The target was 4a-hydroxytetrahydrobiopterin dehydratase from Microbotryomycetes.

Target sequence: MSWCAARRSICWGRGFLGYRMASSSSSSSASPSAPTLRNTPASSTDLAPLLEQGWSLTARASSPHNKLRREFLFKDFSQAFGFMTRTALSAEKLNHHPEWSNVYNKVTVELTTHDRGSSLTGLDVRLATRIGQYAQETGAS

Starting minibinder sequence: PTIRVRVNARGATVAVYDDNDRLLARRRAREGETVTFDVDTPSRIIRLVVRMPDDEVTIIMPARGAPVDIEVQ

Modelled complex:
């Protein structure tokens, strides 16, 4: 491991995005529920595809809160608002909501799970994945 | 990519590393100053480290894409 966020809670390095840890082949869950996702810390395996899609991970030494963040640019406000509307409906179904802002055709989204000691969880991964899908379908850059 | 970093703390240093922990660039940042990095690396991911007197912020992000504006409080 050439790099670790929060001092070995999450480790990132050169081979990080190209590898899932070998032990991941021993178990997998299908379609976990929202309560299960909330109790599941996000692994480097879960986060790697999100980074490839344009998400960034922010960690602060003075706070345990890690965040996923991504900015989206749309053709106009109508497309941005449509994207936000779809996102809001999914967030409500998950009972997990983004910190976000909108200025005309730009939407900035930040995700974290506040009540789990500031760790990123399966809820953050699930919502980030859906947000990315909506953005692509809406023509975001 | 072009990365613009503004740090709202005094005495900050901004360093950029590739995915093999190699230092690509480092600049001091005065409070409120925007420091610009033009990063060209074969790495897929870069790591920004903003070191302030009382805190450290690490940002892991794609090494390619549109210009990015980052503000650190």
């Amino acid at each position: 491991m050439s790099w670790c966020a929060a001092r070995r809670s999450i480790c990132w390095g050169r081979g990080f995005l190209g590898y899932r840890m070998a032990s991941s082949s021993s178990s997998s869950s299908a379609s976990p529920s929202a309560p299960t996702l909330r109790n599941t810390p996000a692994s480097s395996t879960d986060l790697a595809p999100l980074l490839e899609q344009g998400w960034s991970l922010t960690a602060r030494a003075s706070s345990p809160h890690n965040k996923l963040r991504r900015e989206f640019l749309f053709k106009d406000f109508s497309q941005a608002f449509g994207f936000m509307t779809r996102t809001a409906l999914s967030a409500e179904k998950l009972n997990h909501h983004p910190e976000w802002s909108n200025v005309y055709n730009k939407v900035t989204v930040e995700l974290t799970t506040h009540d789990r000691g500031s760790s990123l969880t399966g809820l953050d991964v699930r919502l980030a994945t859906r947000i990315g899908q909506y953005a692509q379908e809406t023509g975001a850059s | 990519p072009t990365i613009r970093v503004r740090v709202n703390a005094r005495g900050a240093t901004v360093a950029v590393y590739d995915d093999n922990d190699r230092l690509l660039a480092r600049r001091r940042a005065r409070e409120g100053e925007t420091v610009t990095f033009d990063v060209d690396t074969p790495s897929r991911i870069i790591r920004l480290v903003v070191r302030m007197p009382d805190d450290e912020v690490t940002i892991i992000m794609p090494a390619r894409g549109a210009p990015v504006d980052i503000e650190v409080q």

All structures and binding changes described here came from a computational model assessing predicted interfaces, and none was measured.

Round 1 made the replacements D19T, N20D and E56Y in the starting design, our first reference. As far as predicted binding went, they were highly detrimental. Binder E56 had shared a backbone hydrogen bond with target A61, while D19 and N20 had no stable contacts. The variant could not be placed reliably on the target. Tyrosine can make the same backbone bond, so the contacts did not explain the loss.

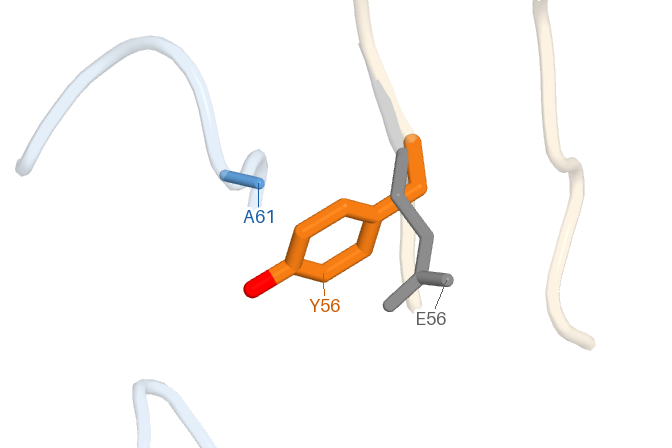
E56Y overlaid on the reference pose near target A61, with the old side chain gray, the new one orange and target residues blue. Throughout, dashed lines are the polar contacts of just the one model drawn; some don't hold up in repeat predictions, and the text doesn't count them.

In round 2, our model estimated that D19P, D54E and V57S greatly diminished binding. Binder V57 had rested against target R60, and binder D54 had grazed target S62, but no convincing complex emerged afterwards. Serine may have offered too little surface to the arginine's aliphatic stem, or proline may have strained its loop.

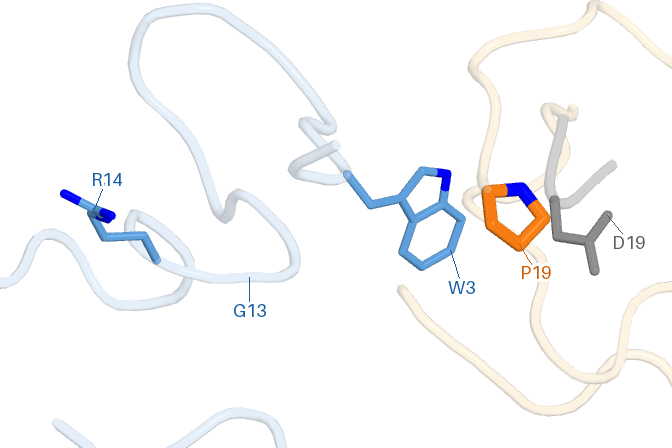
D19P, shown with target W3, G13 and R14.

Round 3 evaluated I45F with V72D. This binder was predicted to bind more strongly than the reference. On binder strand 5, isoleucine had reached only target L51, whereas phenylalanine met target W12, L17, L51 and E52. Position 72 gave up a marginal touch on target R60, which gained contacts with binder E71 and Q73, and some packing along strand 6 was lost. The ring, bridging a target helix and a hydrophobic loop, seemed the likelier contributor, though it was not tested alone. Both replacements were carried into the new reference.

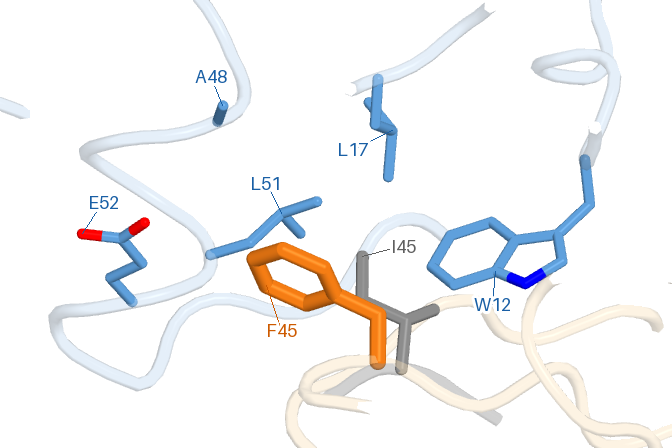
I45F among target W12, L17, A48, L51 and E52.

Benchmarked against that reference, the R44T and F45W variant of round 4 ranked lower for predicted binding. Binder R44 had formed a salt bridge with target E52, next to the F45 packing, and neither new residue held a lasting contact. Threonine cannot supply the charge, and tryptophan may have been too bulky for the space phenylalanine occupied.

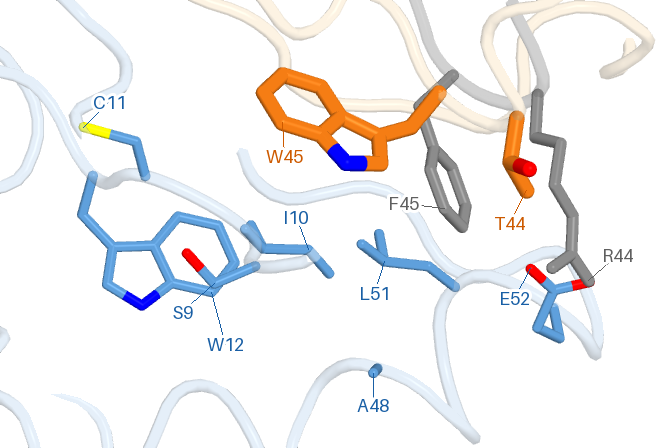
F45W and R44T with target residues including W12, A48, L51 and E52.

In the modelled complex for round 5, the F45L and M61E variant bound far less favorably than the reference. Leucine met target F16, A48 and L51 but let go of W12, L17 and E52, and position 61 lost its faint contact with target S56. A branched side chain may have been a poor substitute for a flat ring, although the new glutamate could also have unsettled strand 6.

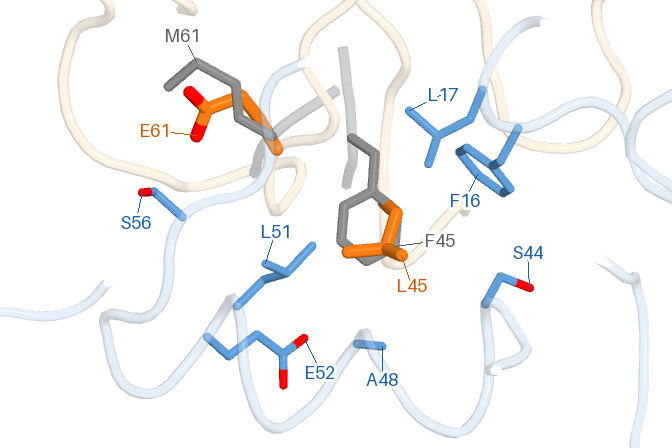
F45L and M61E with target residues including F16, A48, L51 and S56.

Round 6 combined D18Q, R44Y and F45R, which were strongly detrimental to predicted binding. Binder D18 had made a backbone hydrogen bond to target W12, R44 had paired with target E52, and F45 had sat among largely hydrophobic residues. The variant had no dependable pose. Putting a charge into that greasy patch while removing the neighboring salt bridge was a plausible cause.

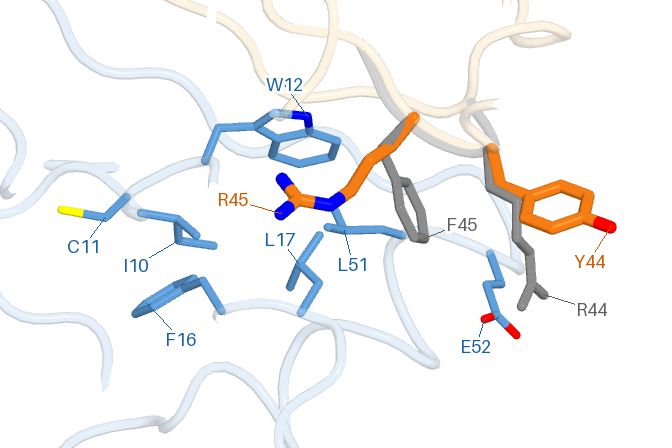
F45R and R44Y overlaid on the reference pose near target W12, F16, L17, L51 and E52.

For round 7, the model estimated that D19E, T58V and P62A sharply reduced binding. The binder shifted, and its residue 58 traded a backbone hydrogen bond with target A59 for packing against target R60. Position 19 left target W12, and position 62 left target L51. Binder D55 lost its salt bridge to target R60 and its bonds to the backbone of target A61 and S62, which binder E56 took over. This suggested that strand 6 had slipped along the target's edge.

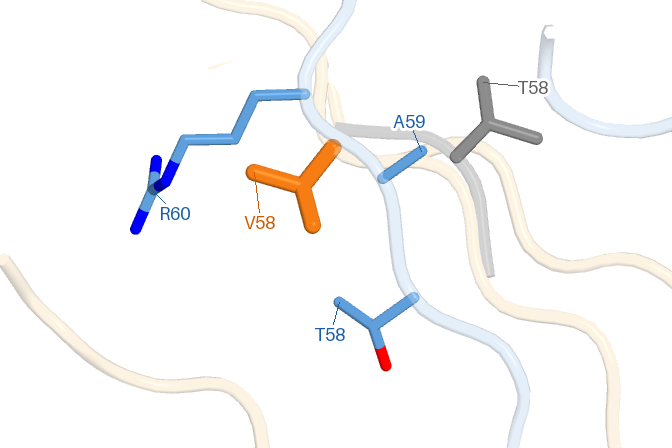
Binder T58V beside target T58, A59 and R60.

Round 8 tested F45S with I60R, and this binder was expected to bind much more weakly than the reference. Binder I60 had nestled against target I10, W12 and L57 while pairing its backbone with that of L57. The model found no trustworthy arrangement for the variant, presumably because two hydrophobic anchors had become polar at once.

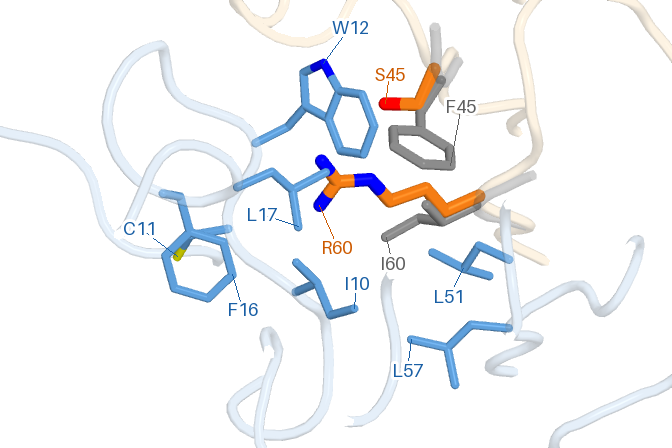
I60R and F45S overlaid on the reference pose near target I10, W12, L17, L51 and L57.

Set against the reference, round 9's I59Y and Q73W variant ranked far lower for predicted binding. Binder I59 had only skimmed target S56, L57 and T58, whereas tyrosine lay against that threonine. Tryptophan kept the glutamine's contact with target R60, which gained a salt bridge to binder D72 and lost its backbone hydrogen bond with binder E71. These modest exchanges did not account for so large a drop.

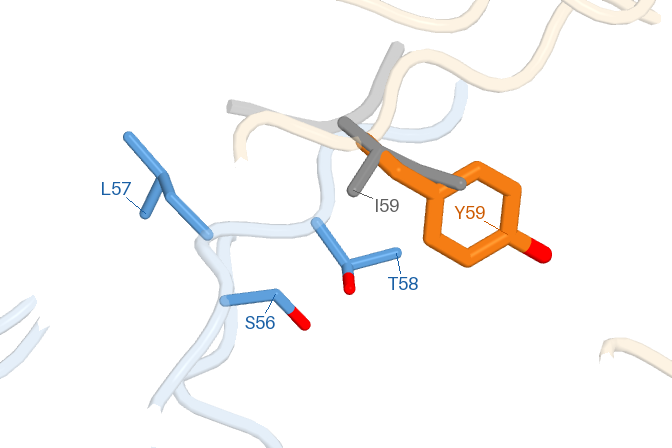
I59Y alongside target S56, L57 and T58.

Modelled with the target in round 10, the I46E and P62V variant bound much less favorably than the reference. Binder P62 had leaned on target L51, and binder I46 had just brushed target W12. The variant's placement was uncertain. Since I46 contributed so little to the interface, a charge there may have disturbed the binder's own sheet, though the valine could not be excluded.

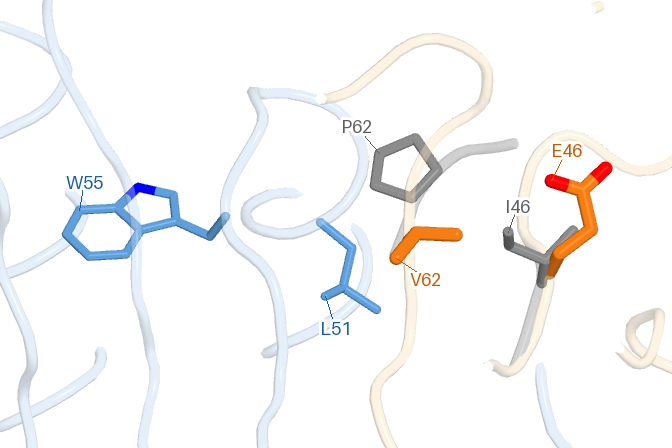
P62V and I46E overlaid on the reference pose near target L51 and W55.

Round 11 brought D19E, E31R and P62A, and as far as predicted binding went, they were beneficial. Position 19 moved from target W12 to lie against target F16, perhaps helped by glutamate's extra methylene. Position 31 stayed out of contact, and alanine 62 only grazed target L51 and E52. Meanwhile binder F45 gained target A48, and binder I60 gained target L17, so the anchors may have seated better. All three replacements entered the reference. Two had also appeared in round 7, which cast suspicion on T58V there, although E31R was a second difference.

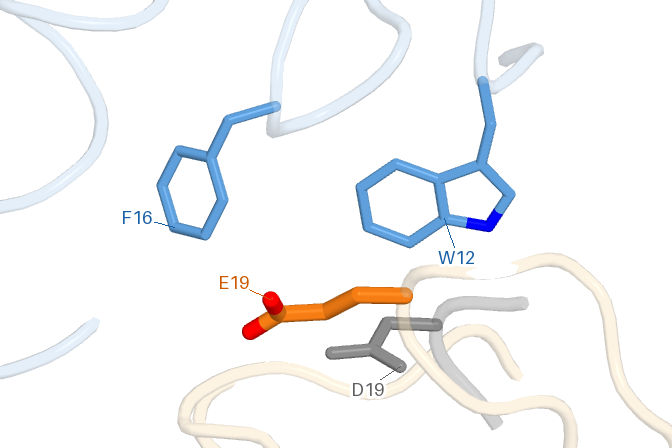
D19E with target W12 and F16.

In round 12, our model estimated that D21E and A62R left binding about unchanged. Residue 21, previously out of contact, came just within reach of target R7 and R8. The new arginine lay along target L51 and E52 and hydrogen-bonded to the latter's backbone, but binder F45 and I60 lost their recent contacts with target A48 and L17. Gains and losses may have cancelled, and the reference stood.

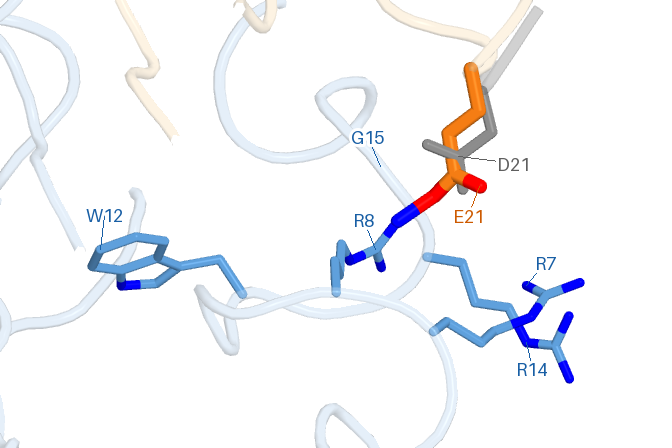
D21E with target R7, R8, W12, R14 and G15.

Round 13 evaluated E19F and V49N. This binder was predicted to bind about as strongly as the reference, which was retained. Phenylalanine did not keep the glutamate's contact with target F16, and position 49 remained off the interface. Binder E71 gained a salt bridge with target R69, while binder I60 lost target L17. The contact from position 19 therefore looked dispensable.

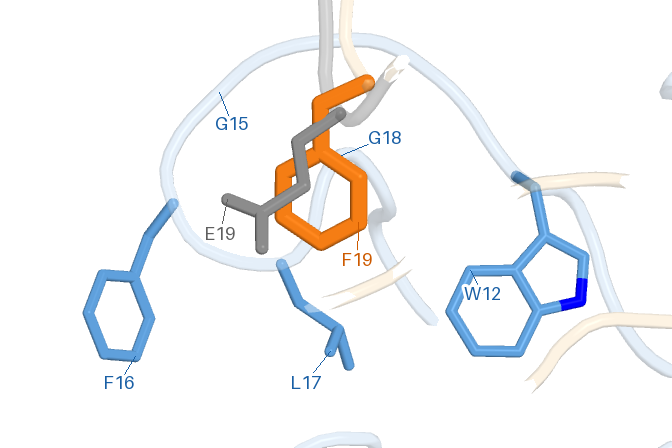
E19F near target W12, G15, F16, L17 and G18.

Compared with the reference, the Y17W, D55N and I60M variant of round 14 ranked lower for computed binding. Position 17 made no stable contact either way. Asparagine 55 preserved the hydrogen bonds to target A61 and S62 but, being neutral, lost the salt bridge to target R60. Methionine kept the backbone bond to target L57, yet its side chain moved from target I10, L17 and L57 to F16, M21 and L51 as the binder shifted. Either the missing charge or the more flexible anchor could have been responsible.

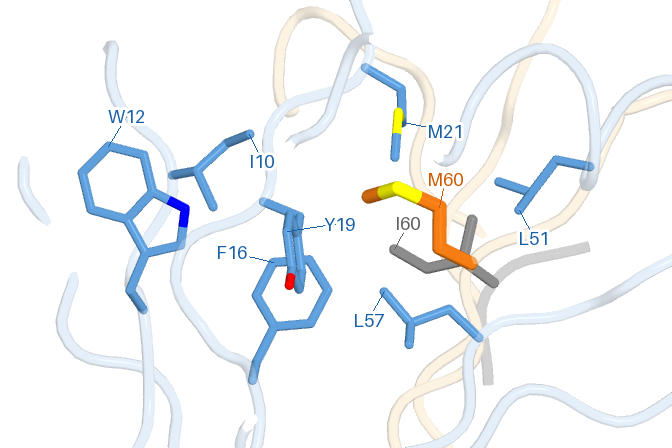
I60M with target residues including I10, F16, M21, L51 and L57.

In the predicted complex for round 15, the F45L, T58I and E71Y variant bound far less favorably than the reference. Leucine retained only target L51 of the ring's partners, and tyrosine 71 lost the backbone hydrogen bond to target R60. Isoleucine 58 leaned on that arginine, as valine had in round 7. Target A59 and A61 now paired with binder I59 and V57 instead of binder positions 58 and 56, so the strand had slipped by one residue, and binder D55 lost its salt bridge.

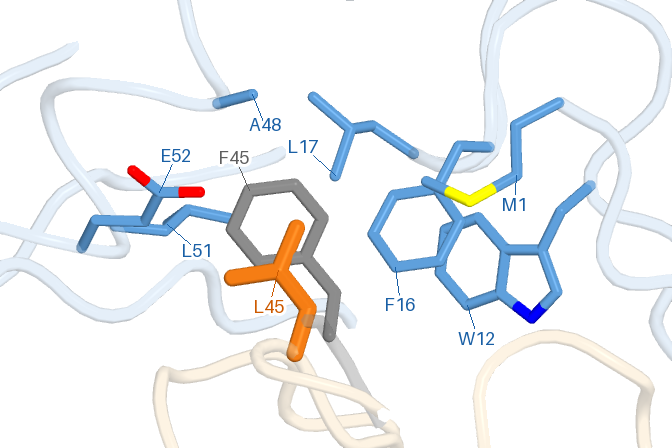
F45L with target residues including F16, A48, L51 and E52.

Round 16 paired N8D with T58V, a combination that was severely detrimental to predicted binding. Binder N8 had made no persistent contact, binder T58 had bonded to target A59 through the backbone, and the variant could not be positioned with confidence. Valine has nearly threonine's shape and suits a strand, so the lost hydroxyl may have mattered, perhaps by favoring one strand alignment. That remained an inference, since this position was never changed alone.

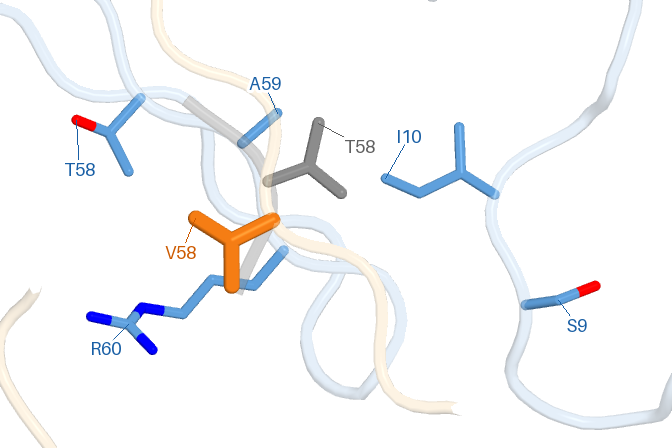
Binder T58V with target S9, I10, T58, A59 and R60.

For round 17, the model estimated that D21G, F45S and I60R greatly weakened binding. Position 21 was out of contact before and after. Serine lost all the ring's packing against target F16, A48, L51 and E52. The arginine gave up the isoleucine's packing and its backbone bond to target L57, merely skirting target I10, C11 and W12 in a displaced pose. As in round 8, polar residues seemed unable to serve as these anchors.

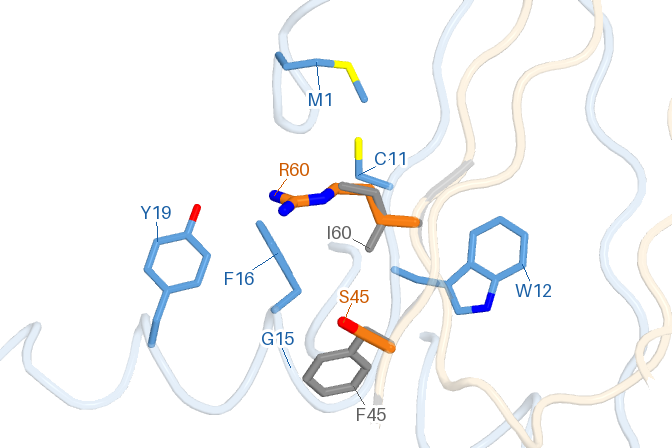
I60R and F45S, with the reference binder overlaid on the variant's pose, near target C11, W12, F16 and Y19.

Round 18 tested E56M with V57F, giving a binder expected to bind much more weakly than the reference. The original residues had supplied the backbone bond to target A61 and packing against target R60, and no reliable complex was obtained without them. Together with rounds 1 and 2, this suggested that the side chains in this stretch mattered even where the visible contact ran through the backbone.

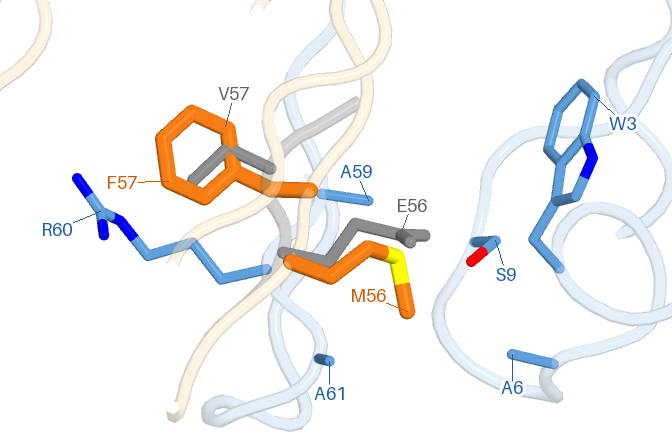
E56M and V57F overlaid on the reference pose near target W3, A59, R60 and A61.

Benchmarked against the reference, round 19's R47M, E71D and Q73H variant ranked far lower for predicted binding. Binder E71 had made a backbone hydrogen bond to target R60 and binder Q73 had rested against it, while binder R47 had no regular partner on the target. The variant's pose was unresolved. Disturbing the surroundings of target R60 was one possible cause, but the contacts could not single out a replacement.

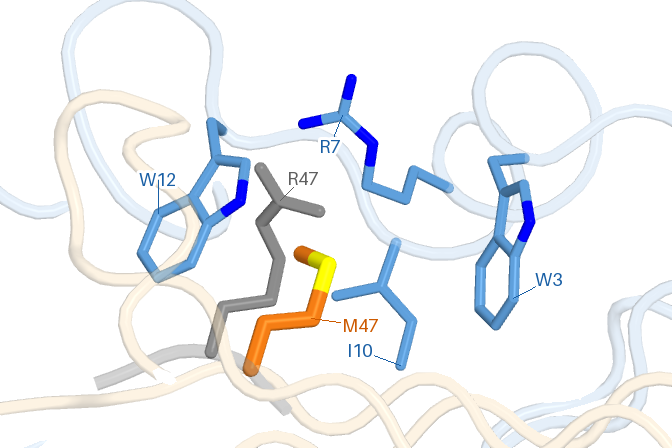
R47M with target W3, R7, I10 and W12.

The best design overall was the one from round 11, carrying D19E, E31R, I45F, P62A and V72D. It was predicted to bind far better than the starting design, with a confidently modelled interface.

Final sequence: PTIRVRVNARGATVAVYDENDRLLARRRARRGETVTFDVDTPSRFIRLVVRMPDDEVTIIMAARGAPVDIEDQ

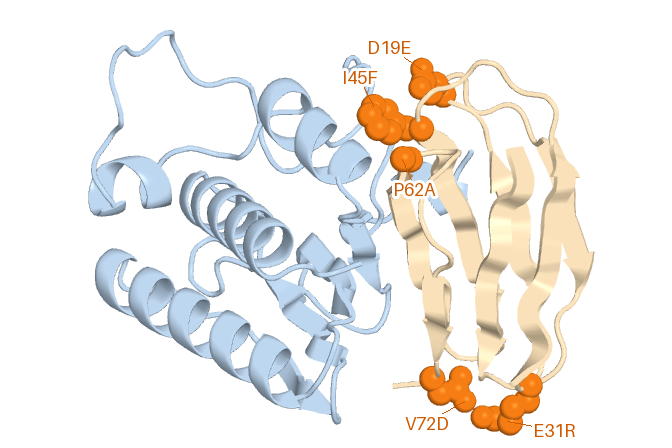
The whole final complex, with the target pale blue, the binder pale orange and the side chains that differ from the start as orange spheres.

The predictions favored a binder that paired a strand with the target's strand and set hydrophobic anchors beside it. Binder E56, T58 and I60 made the backbone bonds to target A61, A59 and L57, respectively. The preferred anchors were phenylalanine at 45, against target F16, A48, L51 and E52, and isoleucine at 60, against target I10, L17 and L57. Complementary charges flanked them, with binder R44 meeting target E52 and binder D55 meeting target R60 while also hydrogen-bonding to target A61 and S62. Binder V57, E71 and Q73 completed the surroundings of target R60, with a compact hydrophobic side chain apparently preferred at 57. Binder positions 19, 21 and 62 accepted some variation.

The predictions disfavored variants with polar anchors, leucine or tryptophan at 45, a purely hydrophobic residue in place of threonine 58, bulky hydrophobic replacements at 56, 57 or 59, or loss of the charge at 44 or 55. Because every round changed several residues, these were patterns rather than isolated effects. Extra contacts alone did not ensure better predicted binding, and the favored designs kept both anchors seated and the strand in register.